The target is hydroxymyristoyl-ACP dehydratase from Alistipes.

Target sequence: MPEQAAAGAAAPVRPQEDPLETNPLETNPLELIPQRPPMVLVDRFEGIDAEGVSTTGYTVEPAGLFVAGGRMSECGIIEHMAQSAAARIGWCCRAEGRPVPVGFIGAVSRLELHDLPRTGVHLRTRLRIVQEIGPLSLAEVRTEADGRPLAEGNLKIYLQS

Starting minibinder: MELKVKEKKEKKIKREDGSIYYLIEIKFEDDTFKYKFINPEGKIVSFINVKLDKDSEGKFIKI

Computed backbone of the complex, before any changes:
Amino acid sequence: MPEQAAAGAAAPVRPQEDPLETNPLETNPLELIPQRPPMVLVDRFEGIDAEGVSTTGYTVEPAGLFVAGGRMSECGIIEHMAQSAAARIGWCCRAEGRPVPVGFIGAVSRLELHDLPRTGVHLRTRLRIVQEIGPLSLAEVRTEADGRPLAEGNLKIYLQS
Amino acid sequence: MELKVKEKKEKKIKREDGSIYYLIEIKFEDDTFKYKFINPEGKIVSFINVKLDKDSEGKFIKI
């Protein structure tokens, strides 16, 4: 009998499917971060692993905001790292049913950059929140360019309530 | 204590709706970087200051 669909009427769709069980790559990064075009430097969120490390991606585009002479500038790499933190925080907020916060980088420390990536390079950024103190989050971040180490450092992220 | 500008880059970004944004990147002699993203109303909507490091073989100095 097809009466199972009548109870909720609006919920005959498989209610046991958890959006978080689907591929995180299907999540639009704009749903996770407060930045909007043209200032968007994350195009993929890959989830958070068992050690609490999130992964974000970005392909350096020829017309990219921070690109000059075929390379993404230092400021672009830093902004990508900042947006990687925002995406991670947004993902966690969504899982808890909270709105995505607005934040900014208050400080960057122990930041090492080994190169400036060319257009076409795929950035992957791994990030771990190491401490939260009120509105401040401290994160360790590492970015690879086509699998090679590009940058690493610590971010102090201030979340605006 | 005066920071001298080593390099300044400015890019104008025009969107399809005609709105205009500016990105200003400033590099200082002490390896400090900052950028400002300016909306069509002339307000700074993104901002960061960073002093960057390099490893011993790299192009940037550890902060």

All structures and outcomes here are predictions from modelled interfaces, not measurements.

## Variant 1: Lys59 to Ser

Lys59, on the binder's fifth strand, had no consistent target contact. With Ser there, the modelled interface improved greatly, and this variant became the reference, the design to beat. Ser59 only grazed target Ile105, Gly106 and Ala107, but the binder shifted, bringing its Ile61 against target Ala82. Removing a long, charged side chain may have let the strand settle better.

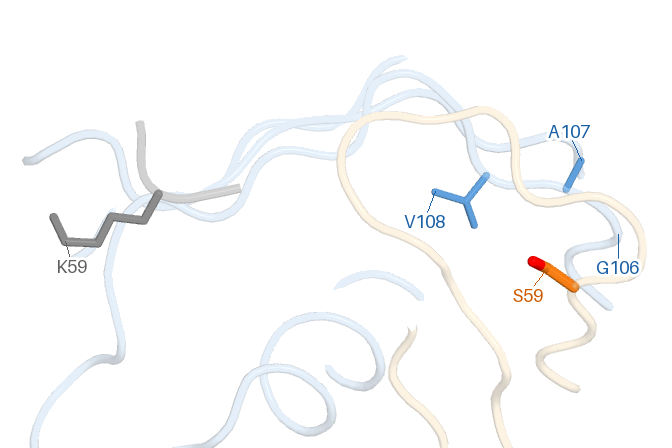
Lys59 to Ser near target Gly106, Ala107 and Val108, with the old binder overlaid on the new pose (old side chain gray, new orange, target blue). Throughout, dashed lines are the polar contacts of just the one model drawn; only those that persist from model to model count as bonds in the text.

## Variant 2: Leu23 to Lys

Binder Leu23, on strand 2, rested against target Leu65 and Phe66. Lys was predicted to be very harmful. No reliable binding pose emerged, plausibly because a charge is costly to bury against this hydrophobic pair.

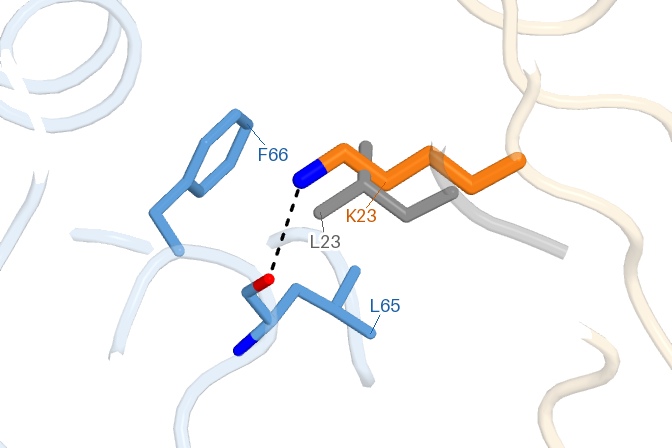
Leu23 to Lys beside target Leu65 and Phe66.

## Variant 3: Lys11 to Glu, Leu23 to Glu, Lys54 to Leu

Binder Lys11 hydrogen-bonded to the target backbone at Gly64, Leu65 and Val67, Leu23 covered target Leu65 and Phe66, and Lys54 brushed target Val108 through Arg110. The modelled interface deteriorated sharply. The binder could not be placed with confidence. Glu cannot donate lysine's hydrogen bonds and suits a hydrophobic patch poorly, though no single mutation can be blamed.

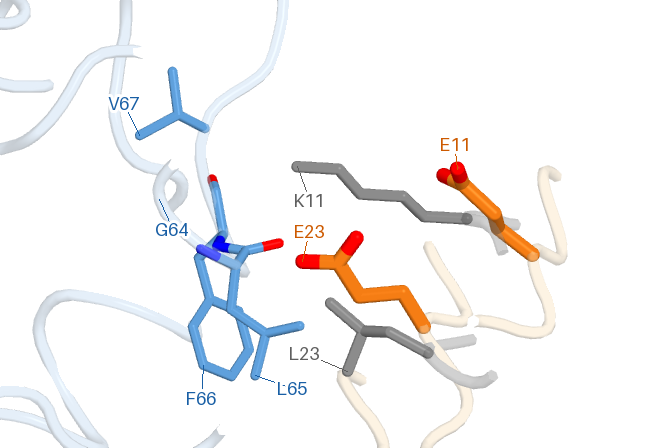
Lys11 to Glu and Leu23 to Glu, overlaid on the reference pose by target Gly64 through Val67.

## Variant 4: Asp53 to Gly

Asp53, in a binder loop, made a backbone hydrogen bond with target Leu111 while sitting near the similarly charged target Glu112. Gly was predicted to be helpful and joined the reference. The backbone bond survived, and binder Ile61 switched its own backbone pairing from target Ile105 to Gly106. Relief of charge repulsion is a likely reason, perhaps aided by glycine's flexibility.

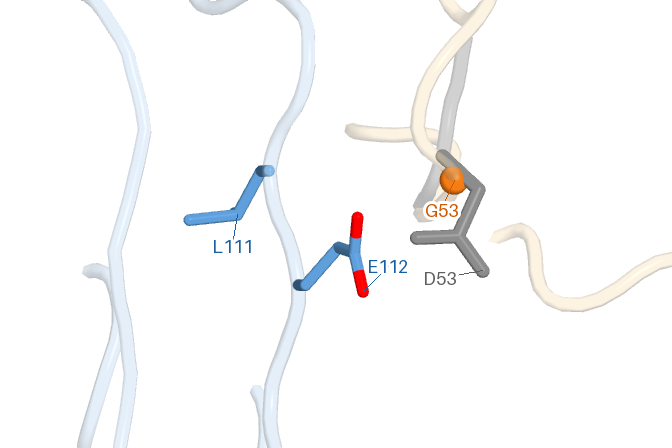
Asp53 to Gly beside target Leu111 and Glu112.

## Variant 5: Val5 to Ile

Binder loop residue Val5 made no lasting contact with the target. The mutation was predicted to be harmless but offered no gain, so it was not kept. Ile stayed out of the interface too, which probably explains the indifference.

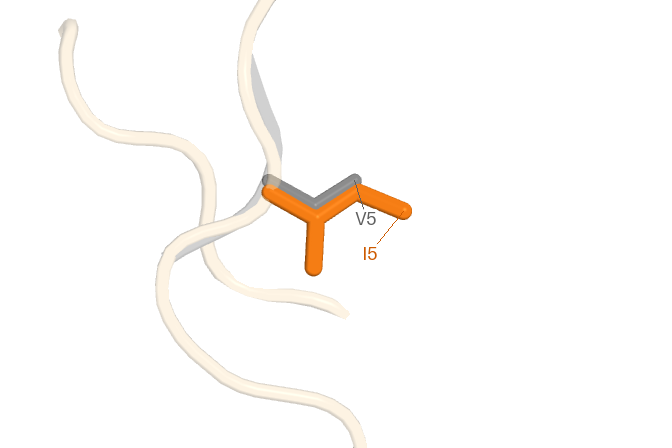
Val5 to Ile, with no target residue near enough to show.

## Variant 6: Ser46 to Trp

On binder strand 4, Ser46 lightly touched target Met39. Trp made the modelled interface much worse. Its ring did lie against target Pro34, Gln35 and Met39, so added contact was no guarantee of improvement. The site may have too little room for that bulk.

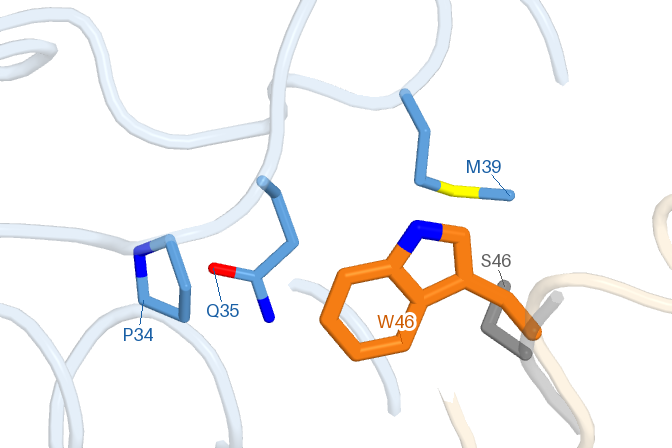
Ser46 to Trp with target Pro34, Gln35 and Met39.

## Variant 7: Ile61 to Arg

Ile61, on binder strand 5, nestled against target Ala82 and Val108 and paired its backbone with target Gly106. The modelled interface deteriorated with Arg. The new residue only skimmed target Phe104 and Ile105, and binder Ile63 lost its hold on target Ala82 and Phe104. A long, charged side chain probably could not occupy the nonpolar site, unsettling the end of the chain.

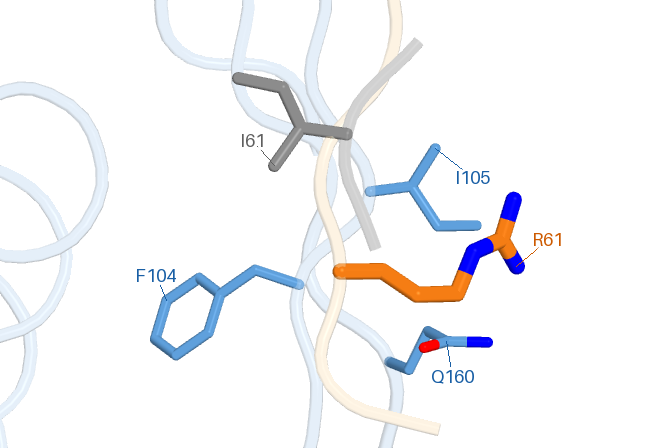
Ile61 to Arg near target Phe104, Ile105 and Gln160, with the old binder overlaid on the new pose.

## Variant 8: Phe33 to His, Ile48 to Gly, Lys54 to Tyr

In the binder, Phe33 leaned on target Glu74, Ile48 on target Cys75 and Ile78, and Lys54 on target Glu112. Together the mutations were predicted to be helpful, and all three entered the reference. His33 still met target Glu74, Gly48 had no stable contact, and Tyr54 just reached target Arg110. Elsewhere, binder Glu25 gained contact with target Cys75, and binder Ile63 with target Ala86. A polar His may suit an acidic neighbour better than Phe does, but none of these mutations was tested alone.

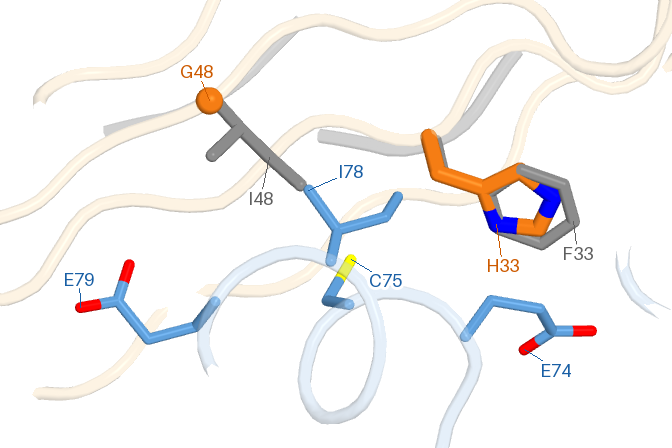
Phe33 to His and Ile48 to Gly with target Glu74, Cys75, Ile78 and Glu79.

## Variant 9: Val50 to Ala

Val50, on binder strand 4, sat among target Ile78, Val108 and Leu111. Trimming it to Ala was predicted to be severely harmful. No dependable pose remained, suggesting that a lone methyl group could not fill this hydrophobic site.

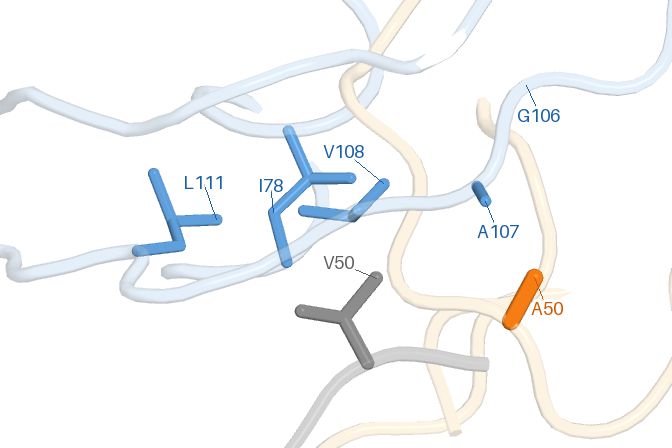
Val50 to Ala, overlaid on the reference pose among target Ile78, Val108 and Leu111.

## Variant 10: Tyr35 to Ile, Ser56 to Gln, Ile61 to Leu

Binder Tyr35 contacted target Phe66, Cys75 and Ile78 and hydrogen-bonded to target Glu79. Binder Ser56 bonded to the backbone of target Val108, and binder Ile61 lay against target Ala82 and Val108. The modelled interface deteriorated badly. With no convincing pose, the cause is uncertain, though losing the tyrosine ring and hydroxyl is one candidate.

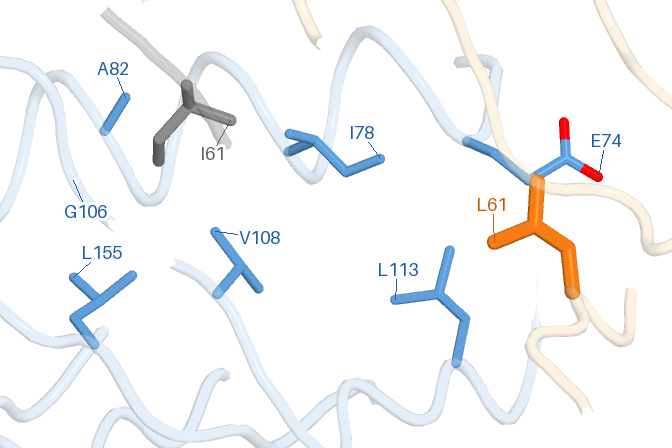
Ile61 to Leu, overlaid on the reference pose near target Ala82, Gly106 and Val108.

## Variant 11: Phe37 to Gln

Phe37, on binder strand 3, covered target Pro38, Met39 and Leu65. The prediction for Gln was strongly harmful. The complex had no well-defined pose, probably because a polar amide is a poor substitute for an aromatic ring on this nonpolar surface.

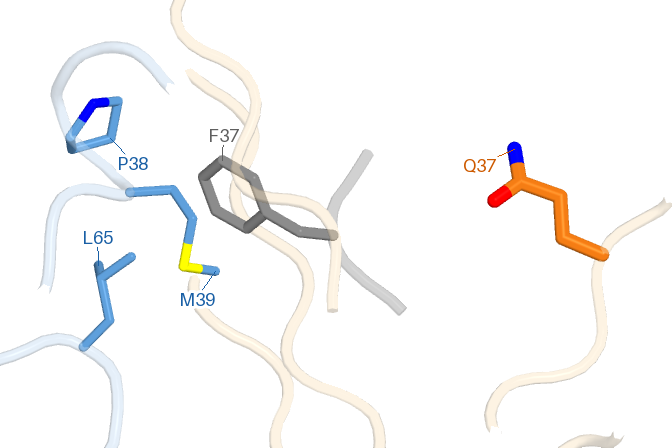
Phe37 to Gln, overlaid on the reference pose by target Pro38, Met39 and Leu65.

## Variant 12: Ser56 to Asn

From its binder loop, Ser56 hydrogen-bonded to the backbone of target Val108 and touched target Ser109. Asn was predicted to be harmful. It made only glancing contact with target Val108, and binder Ile61 lost its backbone bond to target Gly106. The compact serine may help align the following strand with the target.

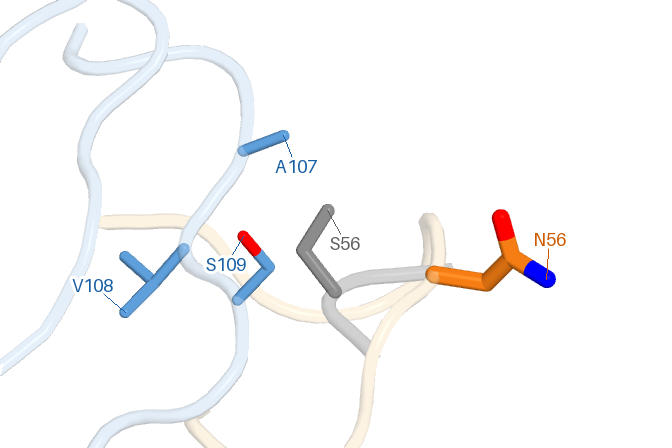
Ser56 to Asn beside target Ala107, Val108 and Ser109.

## Variant 13: Glu25 to Leu

Glu25, on binder strand 2, lay against target Phe66 and Cys75 and hydrogen-bonded to target Ser73. With Leu, the modelled interface deteriorated greatly. Of those partners only Phe66 remained, the pose moved, and binder Lys27 lost its salt bridge to target Glu74. The hydrogen bond, which a Leu side chain cannot make, likely helped position the sheet.

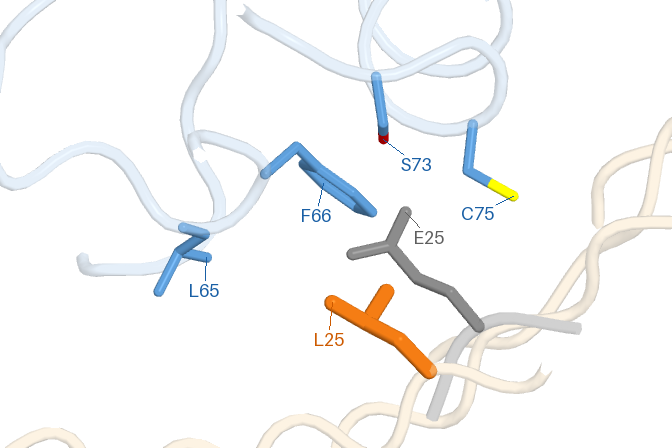
Glu25 to Leu with target Leu65, Phe66, Ser73 and Cys75.

## Variant 14: Phe60 to His

Phe60, on binder strand 5, made only light contact with target Ile105 through Val108. His was predicted to be harmful. It grazed only target Ile105, while binder Ile61 moved its backbone bond from target Gly106 to Ile105 and binder Ser59 gained one with target Ala107. Even a peripheral side chain may therefore influence how the strands line up.

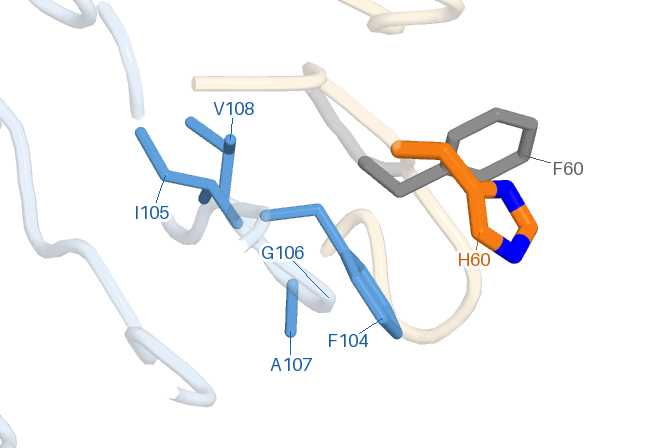
Phe60 to His alongside target Phe104 through Val108.

## Variant 15: Ile13 to Thr, Tyr54 to Lys, Ser56 to Asn

On the binder, Ile13 rested on target Leu65, Tyr54 brushed target Arg110, and Ser56 engaged target Val108 and Ser109. A large deterioration of the modelled interface followed. The binder shifted, and none of the new residues held a contact. Asn56 had been unfavorable alone, so the other two mutations probably added to the damage.

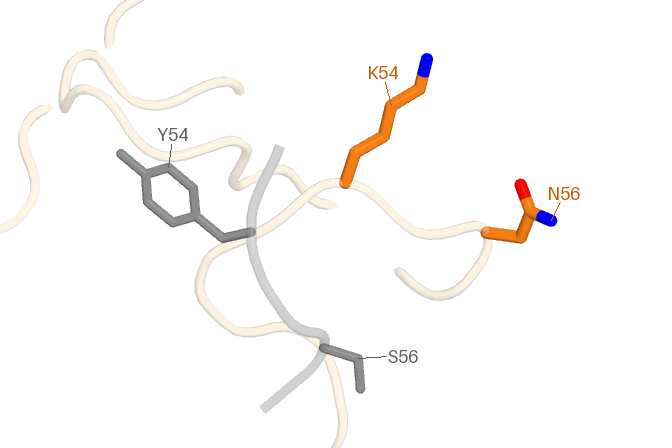
Ser56 to Asn and Tyr54 to Lys, with the old binder overlaid on the new pose and no target residue in range.

## Variant 16: Leu23 to Tyr, Tyr35 to Phe, Leu52 to Asn

Binder Leu23 met target Leu65 and Phe66, binder Tyr35 lay along the target helix and bonded to its Glu79, and binder Leu52 touched target Leu111 and Leu113. The combination was predicted to be highly harmful. No trustworthy pose was found. Extra bulk at position 23, the missing hydroxyl at 35 and polarity at 52 could each have contributed.

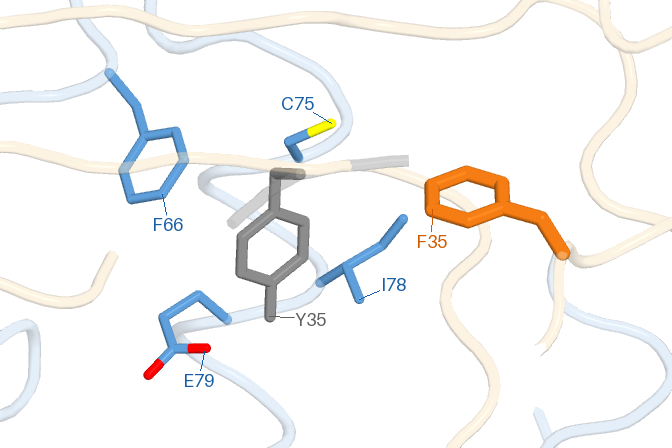
Tyr35 to Phe, overlaid on the reference pose by target Phe66, Cys75, Ile78 and Glu79.

## Variant 17: Ser56 to Val

Binder Ser56 touched target Ser109 and bonded to the backbone of target Val108. Val caused the modelled interface to deteriorate steeply. The binder's placement became uncertain. Val is branched and lacks a hydroxyl, and together with the Asn result this suggests that the site needs both small size and hydrogen bonding.

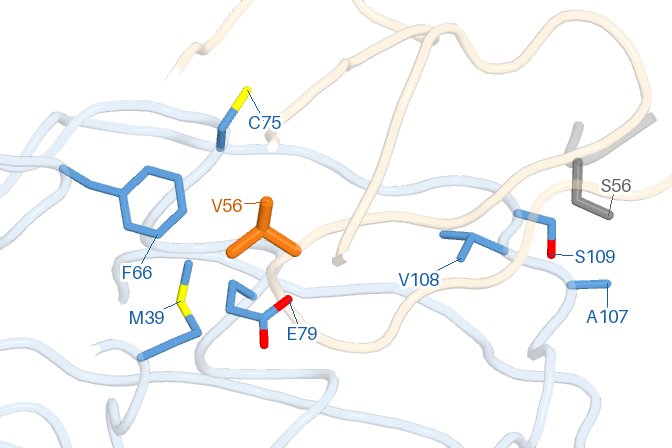
Ser56 to Val, overlaid on the reference pose, with target residues including Ala107, Val108 and Ser109.

## The resulting design and what the target wants

Variant 8 was the best overall, with a confidently modelled interface predicted to be far better than the starting one. It carried Lys59 to Ser, Asp53 to Gly, Phe33 to His, Ile48 to Gly and Lys54 to Tyr.

Final sequence: MELKVKEKKEKKIKREDGSIYYLIEIKFEDDTHKYKFINPEGKIVSFGNVKLGYDSEGSFIKI

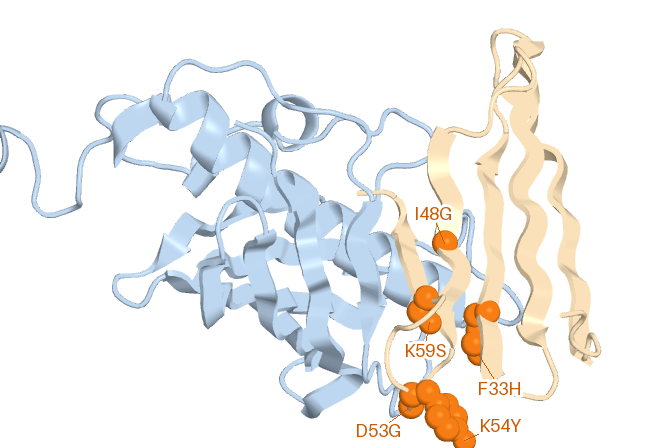
The final complex, with the target pale blue, the binder pale orange and the mutated side chains as orange spheres.

The predictions favored hydrophobic cover over two target regions. Binder Leu23 and Phe37 covered the patch formed by target Pro38, Met39, Leu65 and Phe66. Binder Val50, Leu52, Ile61 and Ile63 followed the surface between the target helix (Ile78, Ala82, Ala86) and the target stretch from Phe104 to Leu113.

They also favored keeping the polar links: binder Glu25 to target Ser73, and a small hydroxyl at binder position 56 for the backbone of target Val108. Binder Lys11, Lys27 and Tyr35 supplied further links, though none was mutated alone. Gly53 and Ser59 suited the binder's edge, where positions 53, 59, 61 and 63 paired backbones with target Leu111, Val108, Gly106 and Phe104.

On the binder, the predictions argued against charge at 23 or 61, a polar replacement for Phe37 or Phe60, a smaller residue at 50, great bulk at 46, a nonpolar residue at 25 or 56, and an acid beside target Glu112.